Biochemist: Which surface of the target, a MaoC family dehydratase from Sulfobacillus, does this 71-residue minibinder cover?

Target: MYFEEFRPGTAYTLRPIEVTEQAILQFASVFDPQRIHLDPEFARKGPFGGLIASGYHTLSWVWSRWIEANVLGDESMGGPGLDRVEWLAPVRPGDTLTTVVTITSVRRSKSRPRGIVSMHFEVVNQDGTRVMAYDAAALVRLRPEEEG

Starting binder: SGQGIVLITSPEDVEEQAQAAVRAVQEVRRRGGNSPEARRRARRALRRVREILARALRIQQRAERERRRRR

Backbone model:
Amino acid sequence: MYFEEFRPGTAYTLRPIEVTEQAILQFASVFDPQRIHLDPEFARKGPFGGLIASGYHTLSWVWSRWIEANVLGDESMGGPGLDRVEWLAPVRPGDTLTTVVTITSVRRSKSRPRGIVSMHFEVVNQDGTRVMAYDAAALVRLRPEEEG
Amino acid sequence: SGQGIVLITSPEDVEEQAQAAVRAVQEVRRRGGNSPEARRRARRALRRVREILARALRIQQRAERERRRRR
Repeated sequence: MYFEEFRPGTAYTLRPIEVTEQAILQFASVFDPQRIHLDPEFARKGPFGGLIASGYHTLSWVWSRWIEANVLGDESMGGPGLDRVEWLAPVRPGDTLTTVVTITSVRRSKSRPRGIVSMHFEVVNQDGTRVMAYDAAALVRLRPEEEG
Repeated sequence: SGQGIVLITSPEDVEEQAQAAVRAVQEVRRRGGNSPEARRRARRALRRVREILARALRIQQRAERERRRRR
């Protein structure tokens, strides 16, 4: 989508994520090899009472569902970063996660011929428990016919 | 695509989309049955998604008011 197509308050519900033990172990073995994410028995004895997904895994998984929705598309020029990433509750084998992405604001860049689209991500599990929330921004191309 | 693009303009849209989100989760999890516990979890999830989408509607309404003030 071009910048001019984004409207504050638009919401997108992403395709659910089914969290499996196999996926948790695969991600953690490469990207977050802590025993609480790799060793079910160790994790069971710890403060979480069982294996949990890396917070970075949940972040990456949610982002993949957002890209799959193809809202940003090819007009996206990357983003300046994430803000206030909160891991609010453990993510466990057998969980199903729902993500809602809300466009919170839109702003034309003062210095570059592009727009800034601000988004808020809310991730909840099958029980309605918030497991993660964060803000992101995307730099998005202007519609070619509207150069000013 | 038409997947997940939702324009919310009313409280009825909030309710419809919240229920669609919960139905999507239930469809993925259908092997788990329809126990009283499963129904309670679904109702909690519905309330949470409804709250999130209601916030989106308030953002939209605020943006609409600001657009009118710039006339």

Structural biologist: Mostly strands and their adjoining loops. The binder's strand lies beside target Ala11 and Tyr12, its first helix covers target Pro16 and Thr96, and its second reaches from target Asp127 to Pro8. All structures and binding effects here are computed predictions, not laboratory measurements.

Biochemist: The starting binder is our working design. Its Gly4 grazes target residues 11 to 13, Ile59 rests on target Pro8, Gly9 and Thr104, and Gln60 meets Gly9. Do G4A, I59Y and Q60K together reduce affinity?

Structural biologist: Yes, predicted affinity falls sharply. Ala4 has no lasting contact, Lys60 only brushes the target, and Tyr59 lies on Thr102 and Thr104. The ring may be too large for the spot beside Pro8.

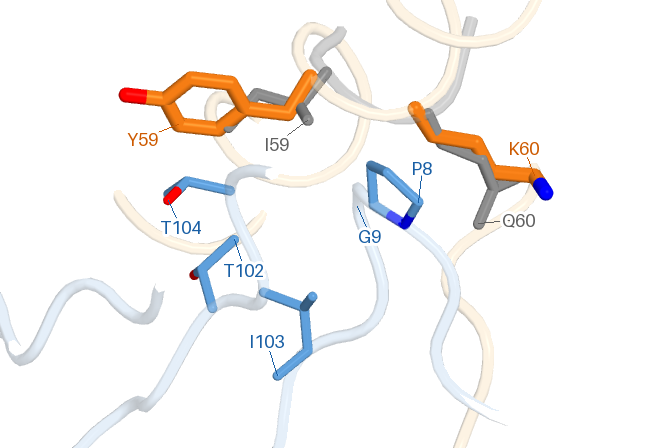
I59Y and Q60K near target Pro8, Gly9, Thr102 and Thr104, with old side chains gray, new ones orange and target residues blue. In every panel, a dashed line is a polar contact in that particular model; the text goes by what most predictions agree on, which may be fewer bonds.

Biochemist: Binder Val28 touches target Pro16 and Glu18. Arg48 lies across target Val124, Gly128 and Arg130, hydrogen-bonding to the Gly128 backbone. With V28W, R48N and I59L, would binding suffer?

Structural biologist: Yes, badly, in the prediction. No reliable complex emerges. Asparagine probably lacks arginine's reach, though the bulky tryptophan could also be responsible.

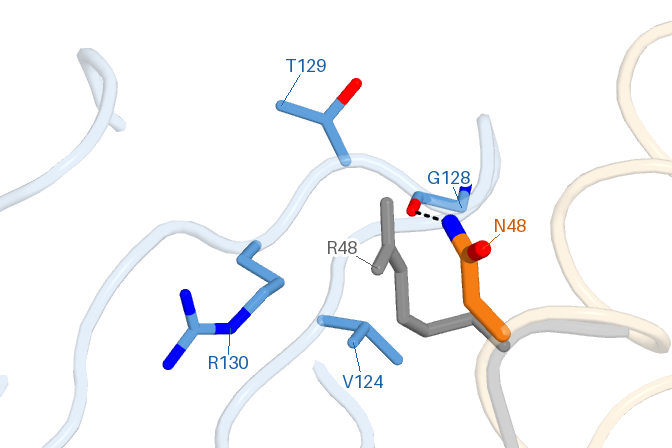
R48N beside target Val124, Gly128 and Arg130.

Biochemist: Binder Ile52 sits against target Val100 and Glu122. If V28N and I52H went in, would the complex be more or less stable?

Structural biologist: Much less stable, as modelled, with no dependable placement. Both substitutions make an aliphatic contact polar, which may cost favorable burial.

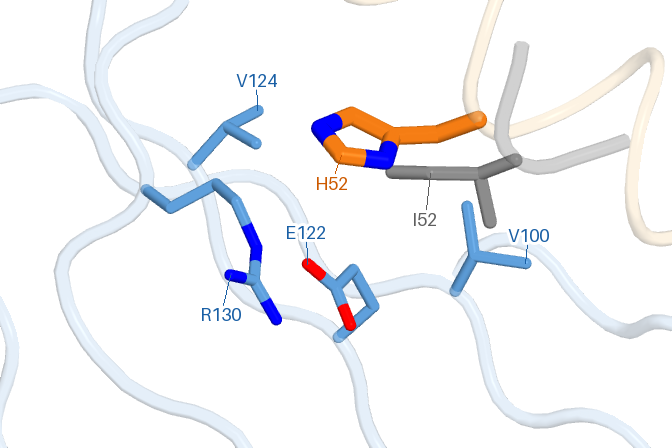
I52H beside target Val100 and Glu122.

Biochemist: Binder Arg29 hydrogen-bonds to target Thr96 and the Gly94 backbone, and leans on Thr96 and Gln126. Ala42 has no regular partner. Does a variant with R29K, A42K and R48I outperform the working design?

Structural biologist: No, it is predicted to underperform by far, and its position is uncertain. Lysine keeps the charge but lacks arginine's spread of donors, while isoleucine's side chain cannot hydrogen-bond. Either might matter.

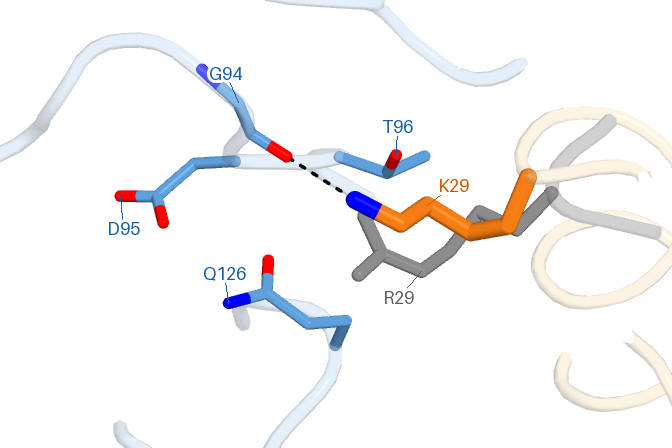
R29K beside target Gly94, Thr96 and Gln126.

Biochemist: Binder Ile5, Ala24 and Ala63 touch target Tyr12, Pro16 and Pro8, respectively. Tell me whether I5L with A24L and A63P gains or loses affinity.

Structural biologist: It loses a great deal of predicted affinity, and no convincing arrangement appears. Proline is a plausible culprit, since it disrupts helical hydrogen bonding.

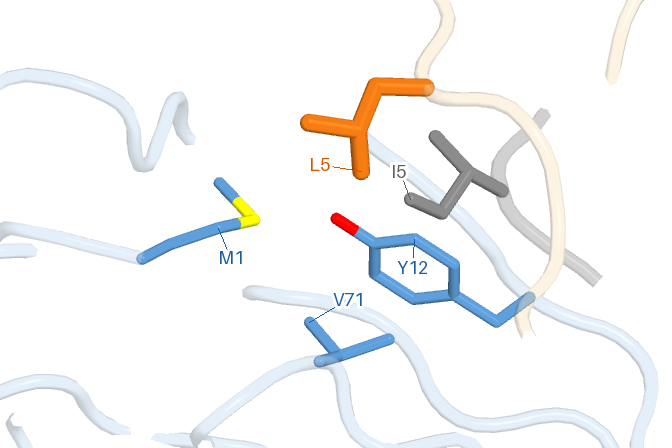
I5L beside target Met1, Tyr12 and Val71.

Biochemist: Binder Ala21 skims target Thr13 and Thr98. Rate A21G plus R29Q, which replaces the arginine at target Gly94 and Thr96, as positive, negative or null.

Structural biologist: Strongly negative, most likely. The model cannot place the binder with confidence. Glycine may loosen the first helix, and glutamine removes a charge.

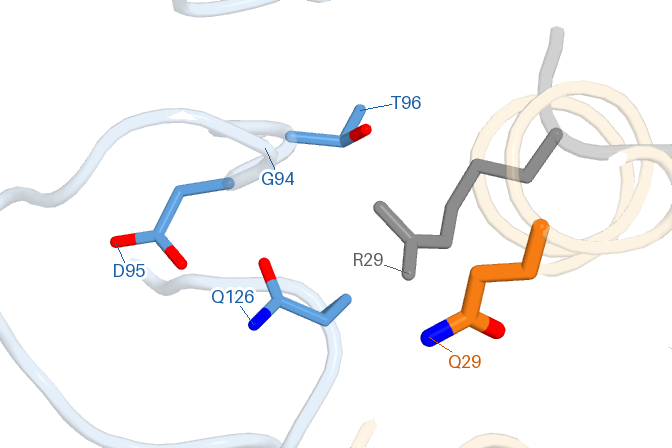
R29Q beside target Gly94, Thr96 and Gln126.

Biochemist: Binder Arg44 forms a salt bridge with target Asp127, and Ala45 just brushes that loop. Do R44H and A45Y reduce affinity?

Structural biologist: Yes, computed affinity drops steeply. Tyr45 hydrogen-bonds to target Thr98 and packs against Val124, Gln126 and Gly128, but His44 hardly reaches Asp127. Binder Ala24 also leaves target Pro16, and binder Arg48 sits near the like-charged target Arg130. The new contacts apparently cannot repay those costs.

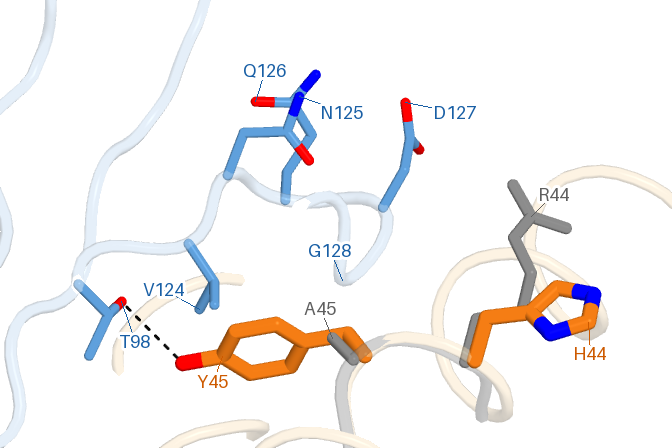
R44H and A45Y near target Thr98, Val124, Asp127 and Gly128.

Biochemist: Binder Ser1 has no stable contact, Ala24 meets target Pro16, and Arg29 bonds to Gly94 and Thr96. Would binding suffer with S1E, A24L and R29Q?

Structural biologist: Yes, it is expected to suffer greatly. Yet Glu1 stays free, Leu24 still touches Pro16, and Gln29 keeps both hydrogen bonds. The contacts don't explain the loss.

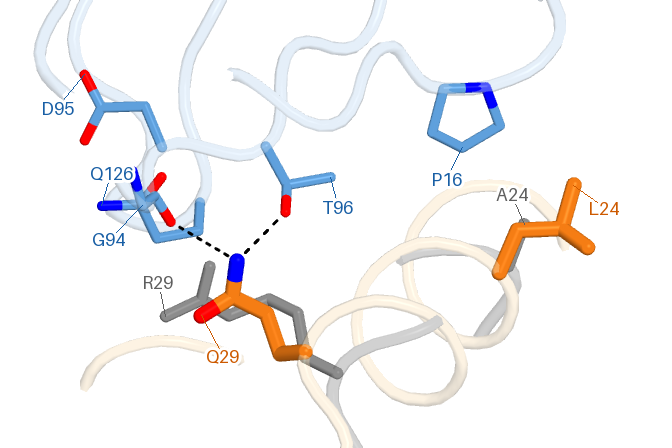
A24L and R29Q near target Pro16, Gly94 and Thr96.

Biochemist: Would A21Q and R29H, replacing the light touch on target Thr13 and Thr98 and that same arginine, make the complex more or less stable?

Structural biologist: Far less stable, by prediction. Gln21 packs on both threonines and hydrogen-bonds to Thr98, while His29 retains the hydrogen bonds but loses packing on Thr96. Arginine may offer something beyond those bonds, perhaps its combination of charge and length.

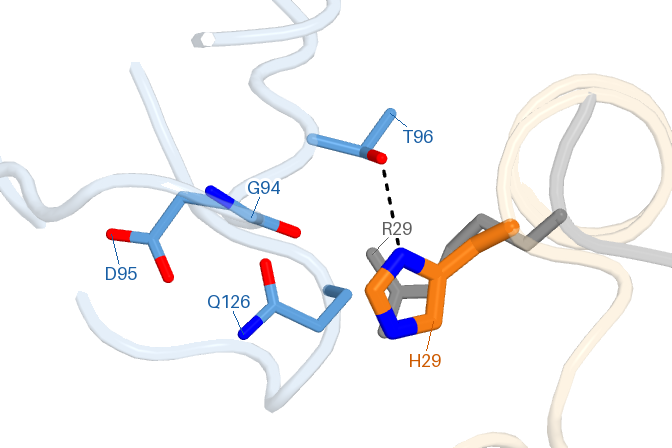
R29H beside target Gly94, Thr96 and Gln126.

Biochemist: Binder Val6 pairs its backbone with target Ala11, Val25 touches Thr96, and Arg41 packs and forms a salt bridge with Asp127. Does V6L with V25L and R41H outperform the working design?

Structural biologist: No, it underperforms in the prediction. Leu6 touches target Tyr12 but loses the backbone pairing, and His41 hydrogen-bonds to Asp127. Leu25 spreads across target Thr96, Leu97 and Thr98, while binder Arg29 loses its bond to Thr96. Extra packing may be displacing more useful hydrogen bonds.

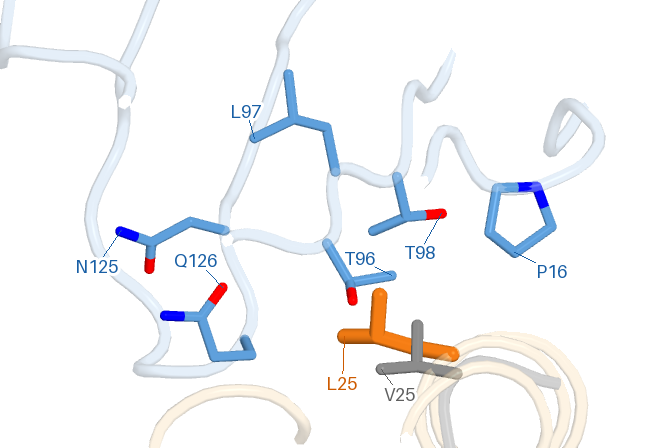
V25L beside target Thr96, Leu97 and Thr98.

Biochemist: G4M and R48N replace the glycine skirting the target's strand and the arginine bonded to target Gly128. Is affinity gained or lost?

Structural biologist: Lost, heavily, according to the model, which finds no trustworthy binding mode. Both positions have featured in earlier large losses, so crowding at one and lost reach at the other are each plausible.

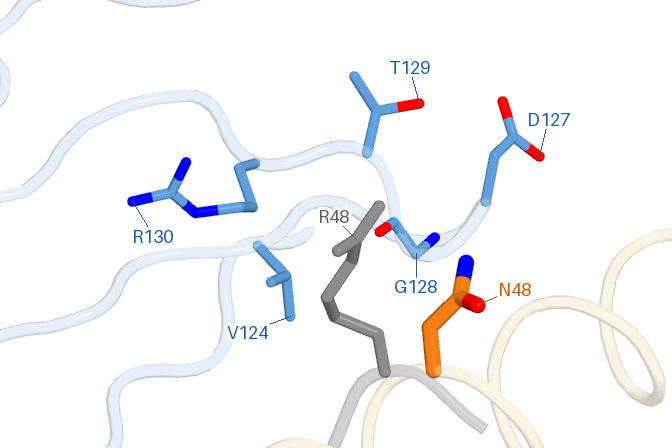
R48N beside target Val124, Gly128 and Arg130.

Biochemist: Rate A21G, R44H and I52F together. The old residues respectively graze target Thr13 and Thr98, pair with Asp127, and cover Val100 and Glu122.

Structural biologist: Very negative, most likely, with the docking left unresolved. Phenylalanine preserves hydrophobicity but may fit poorly, and its companions could suffice to explain the result.

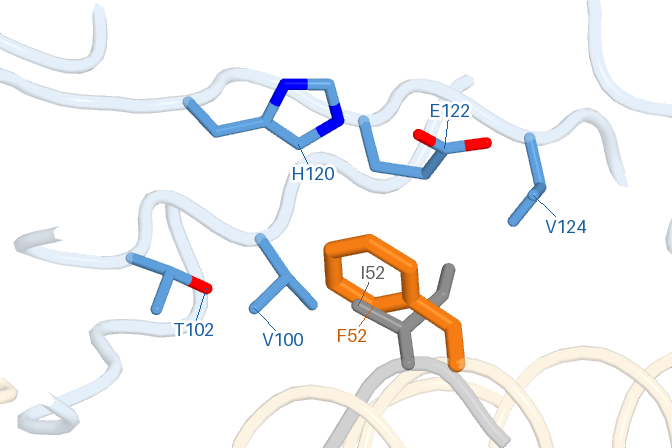
I52F beside target Val100, His120 and Glu122.

Biochemist: Do V28Y and R41Y, replacing the valine on target Pro16 and Glu18 and an arginine on Asp127, reduce affinity?

Structural biologist: Yes, predicted affinity decreases greatly, and no credible complex forms. Tryptophan, asparagine and tyrosine at binder position 28 all accompany large losses, suggesting a preference for something compact and nonpolar.

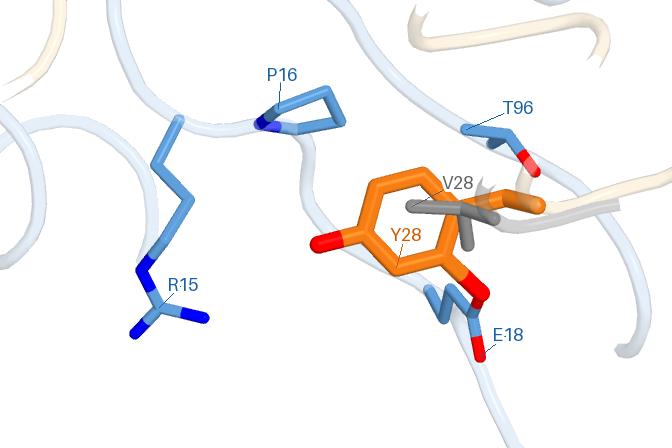
V28Y beside target Pro16 and Glu18.

Biochemist: Binder Ile5 rests on target Tyr12, Pro11 has no consistent partner, and Ala45 skims target residues 125 to 128. Would I5V, P11E and A45L hurt binding?

Structural biologist: No, modelled binding actually improves, so this becomes the working design. Val5 only grazes Tyr12, Glu11 stays off the target, and Leu45 settles on Gly128. Leucine may cover that loop more comfortably than tyrosine, or glutamate may suit the helix's start, but their contributions can't be separated.

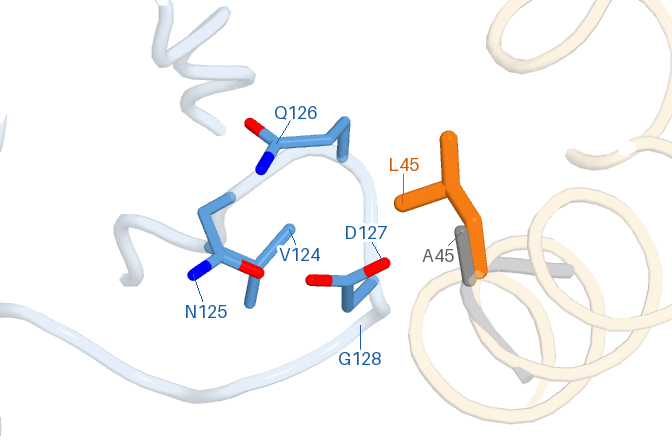
A45L beside the target segment from Val124 to Gly128.

Biochemist: Binder Gln3 and Gln17 make no sustained contact, and Gln60 touches target Gly9. Would adding Q3Y, Q17M and Q60A make the complex more or less stable?

Structural biologist: About equally stable, as computed, so the working design stays. Tyr3 bonds through its backbone to target Thr13 and lies against Leu14 and Arg15. Met17 reaches target Ala11, and Ala60 still meets Gly9. The added contacts seem to bring no net benefit.

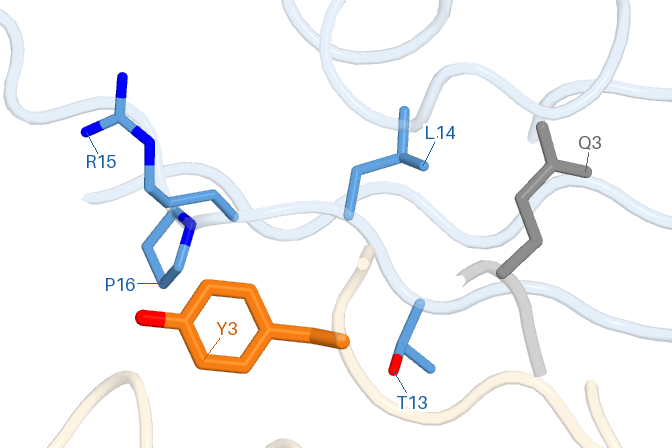
Q3Y near target Thr13, Leu14 and Arg15, with the old binder laid onto the new pose.

Biochemist: In the working design, Val6 pairs with target Ala11, and Arg41 now simply packs on Asp127. Does adding V6M and R41Q outperform it?

Structural biologist: Yes, it is predicted to bind better, and both substitutions carry forward. Met6 keeps the backbone pairing, and Gln41 adds a hydrogen bond to Asp127. Binder Arg55 gains a salt bridge with target Glu122, while binder Arg44 loses a bond to the Asp127 backbone and Leu45 leaves Gly128. The new polar contacts may outweigh those losses.

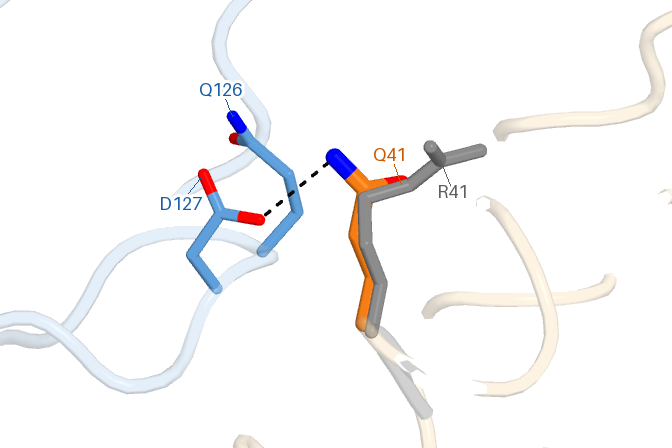
R41Q beside target Gln126 and Asp127.

Biochemist: Binder Gly4 now pairs its backbone with target Thr13, while Ile8 pairs with Gly9 and touches Ala11. Does G4V with I8V gain or lose affinity?

Structural biologist: It loses much of its predicted affinity. The binder shifts and both pairings disappear, although Val8 still touches Ala11. Binder Val5, Met6 and Arg29 also lose their respective holds on target Tyr12, Ala11 and Gly94. A side chain at position 4 may obstruct strand pairing, which would fit the alanine and methionine variants too.

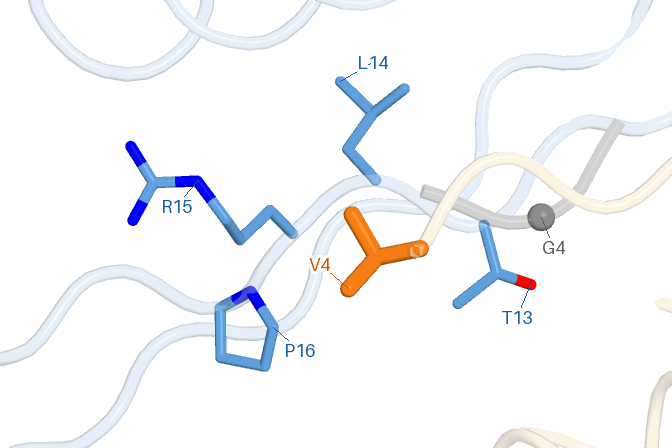
G4V near target Thr13 and Leu14, with the old binder laid onto the new pose.

Biochemist: Which design is best overall?

Structural biologist: The one carrying I5V, V6M, P11E, R41Q and A45L. It is predicted to bind better than the start, with a confidently modelled interface.

Final binder: SGQGVMLITSEEDVEEQAQAAVRAVQEVRRRGGNSPEARRQARRLLRRVREILARALRIQQRAERERRRRR

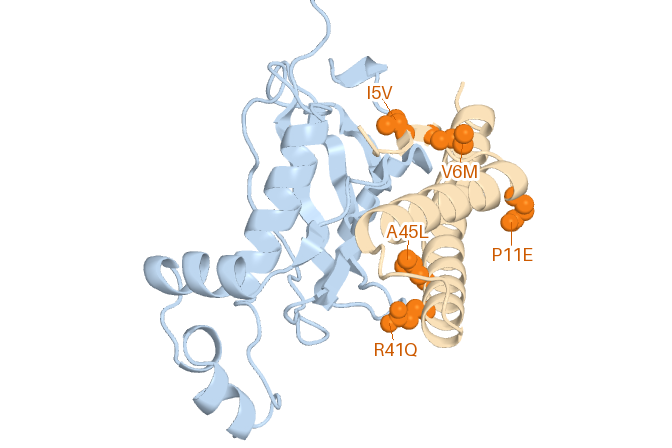
The final complex, with the target pale blue, the binder pale orange and side chains that differ from the start as orange spheres.

Biochemist: What does this target want from a binder?

Structural biologist: Every variant combines substitutions, so individual preferences are inferences. The predictions favor a strand whose Gly4, Met6 and Ile8 pair through their backbones with target Thr13, Ala11 and Gly9. On the first helix, they favor compact nonpolar Ala24, Val25 and Val28 against target Pro16, Thr96 and Glu18, with Arg29 bonding to Gly94 and Thr96.

On the second helix, they favor the binder's polar Gln41 and charged Arg44 at target Asp127, a long Arg48 reaching the Gly128 backbone, and Arg55 opposite Glu122. The binder's aliphatic Ile52, Ile59 and Ala63 cover target Val100, Thr104 and Pro8.

They disfavor enlarging binder Gly4, replacing Arg29, Arg44 or Arg48, putting aromatic rings at positions 28, 45, 52 or 59, and placing glycine or proline within the helices. Extra contacts seem to be worth little when the established ones are disturbed.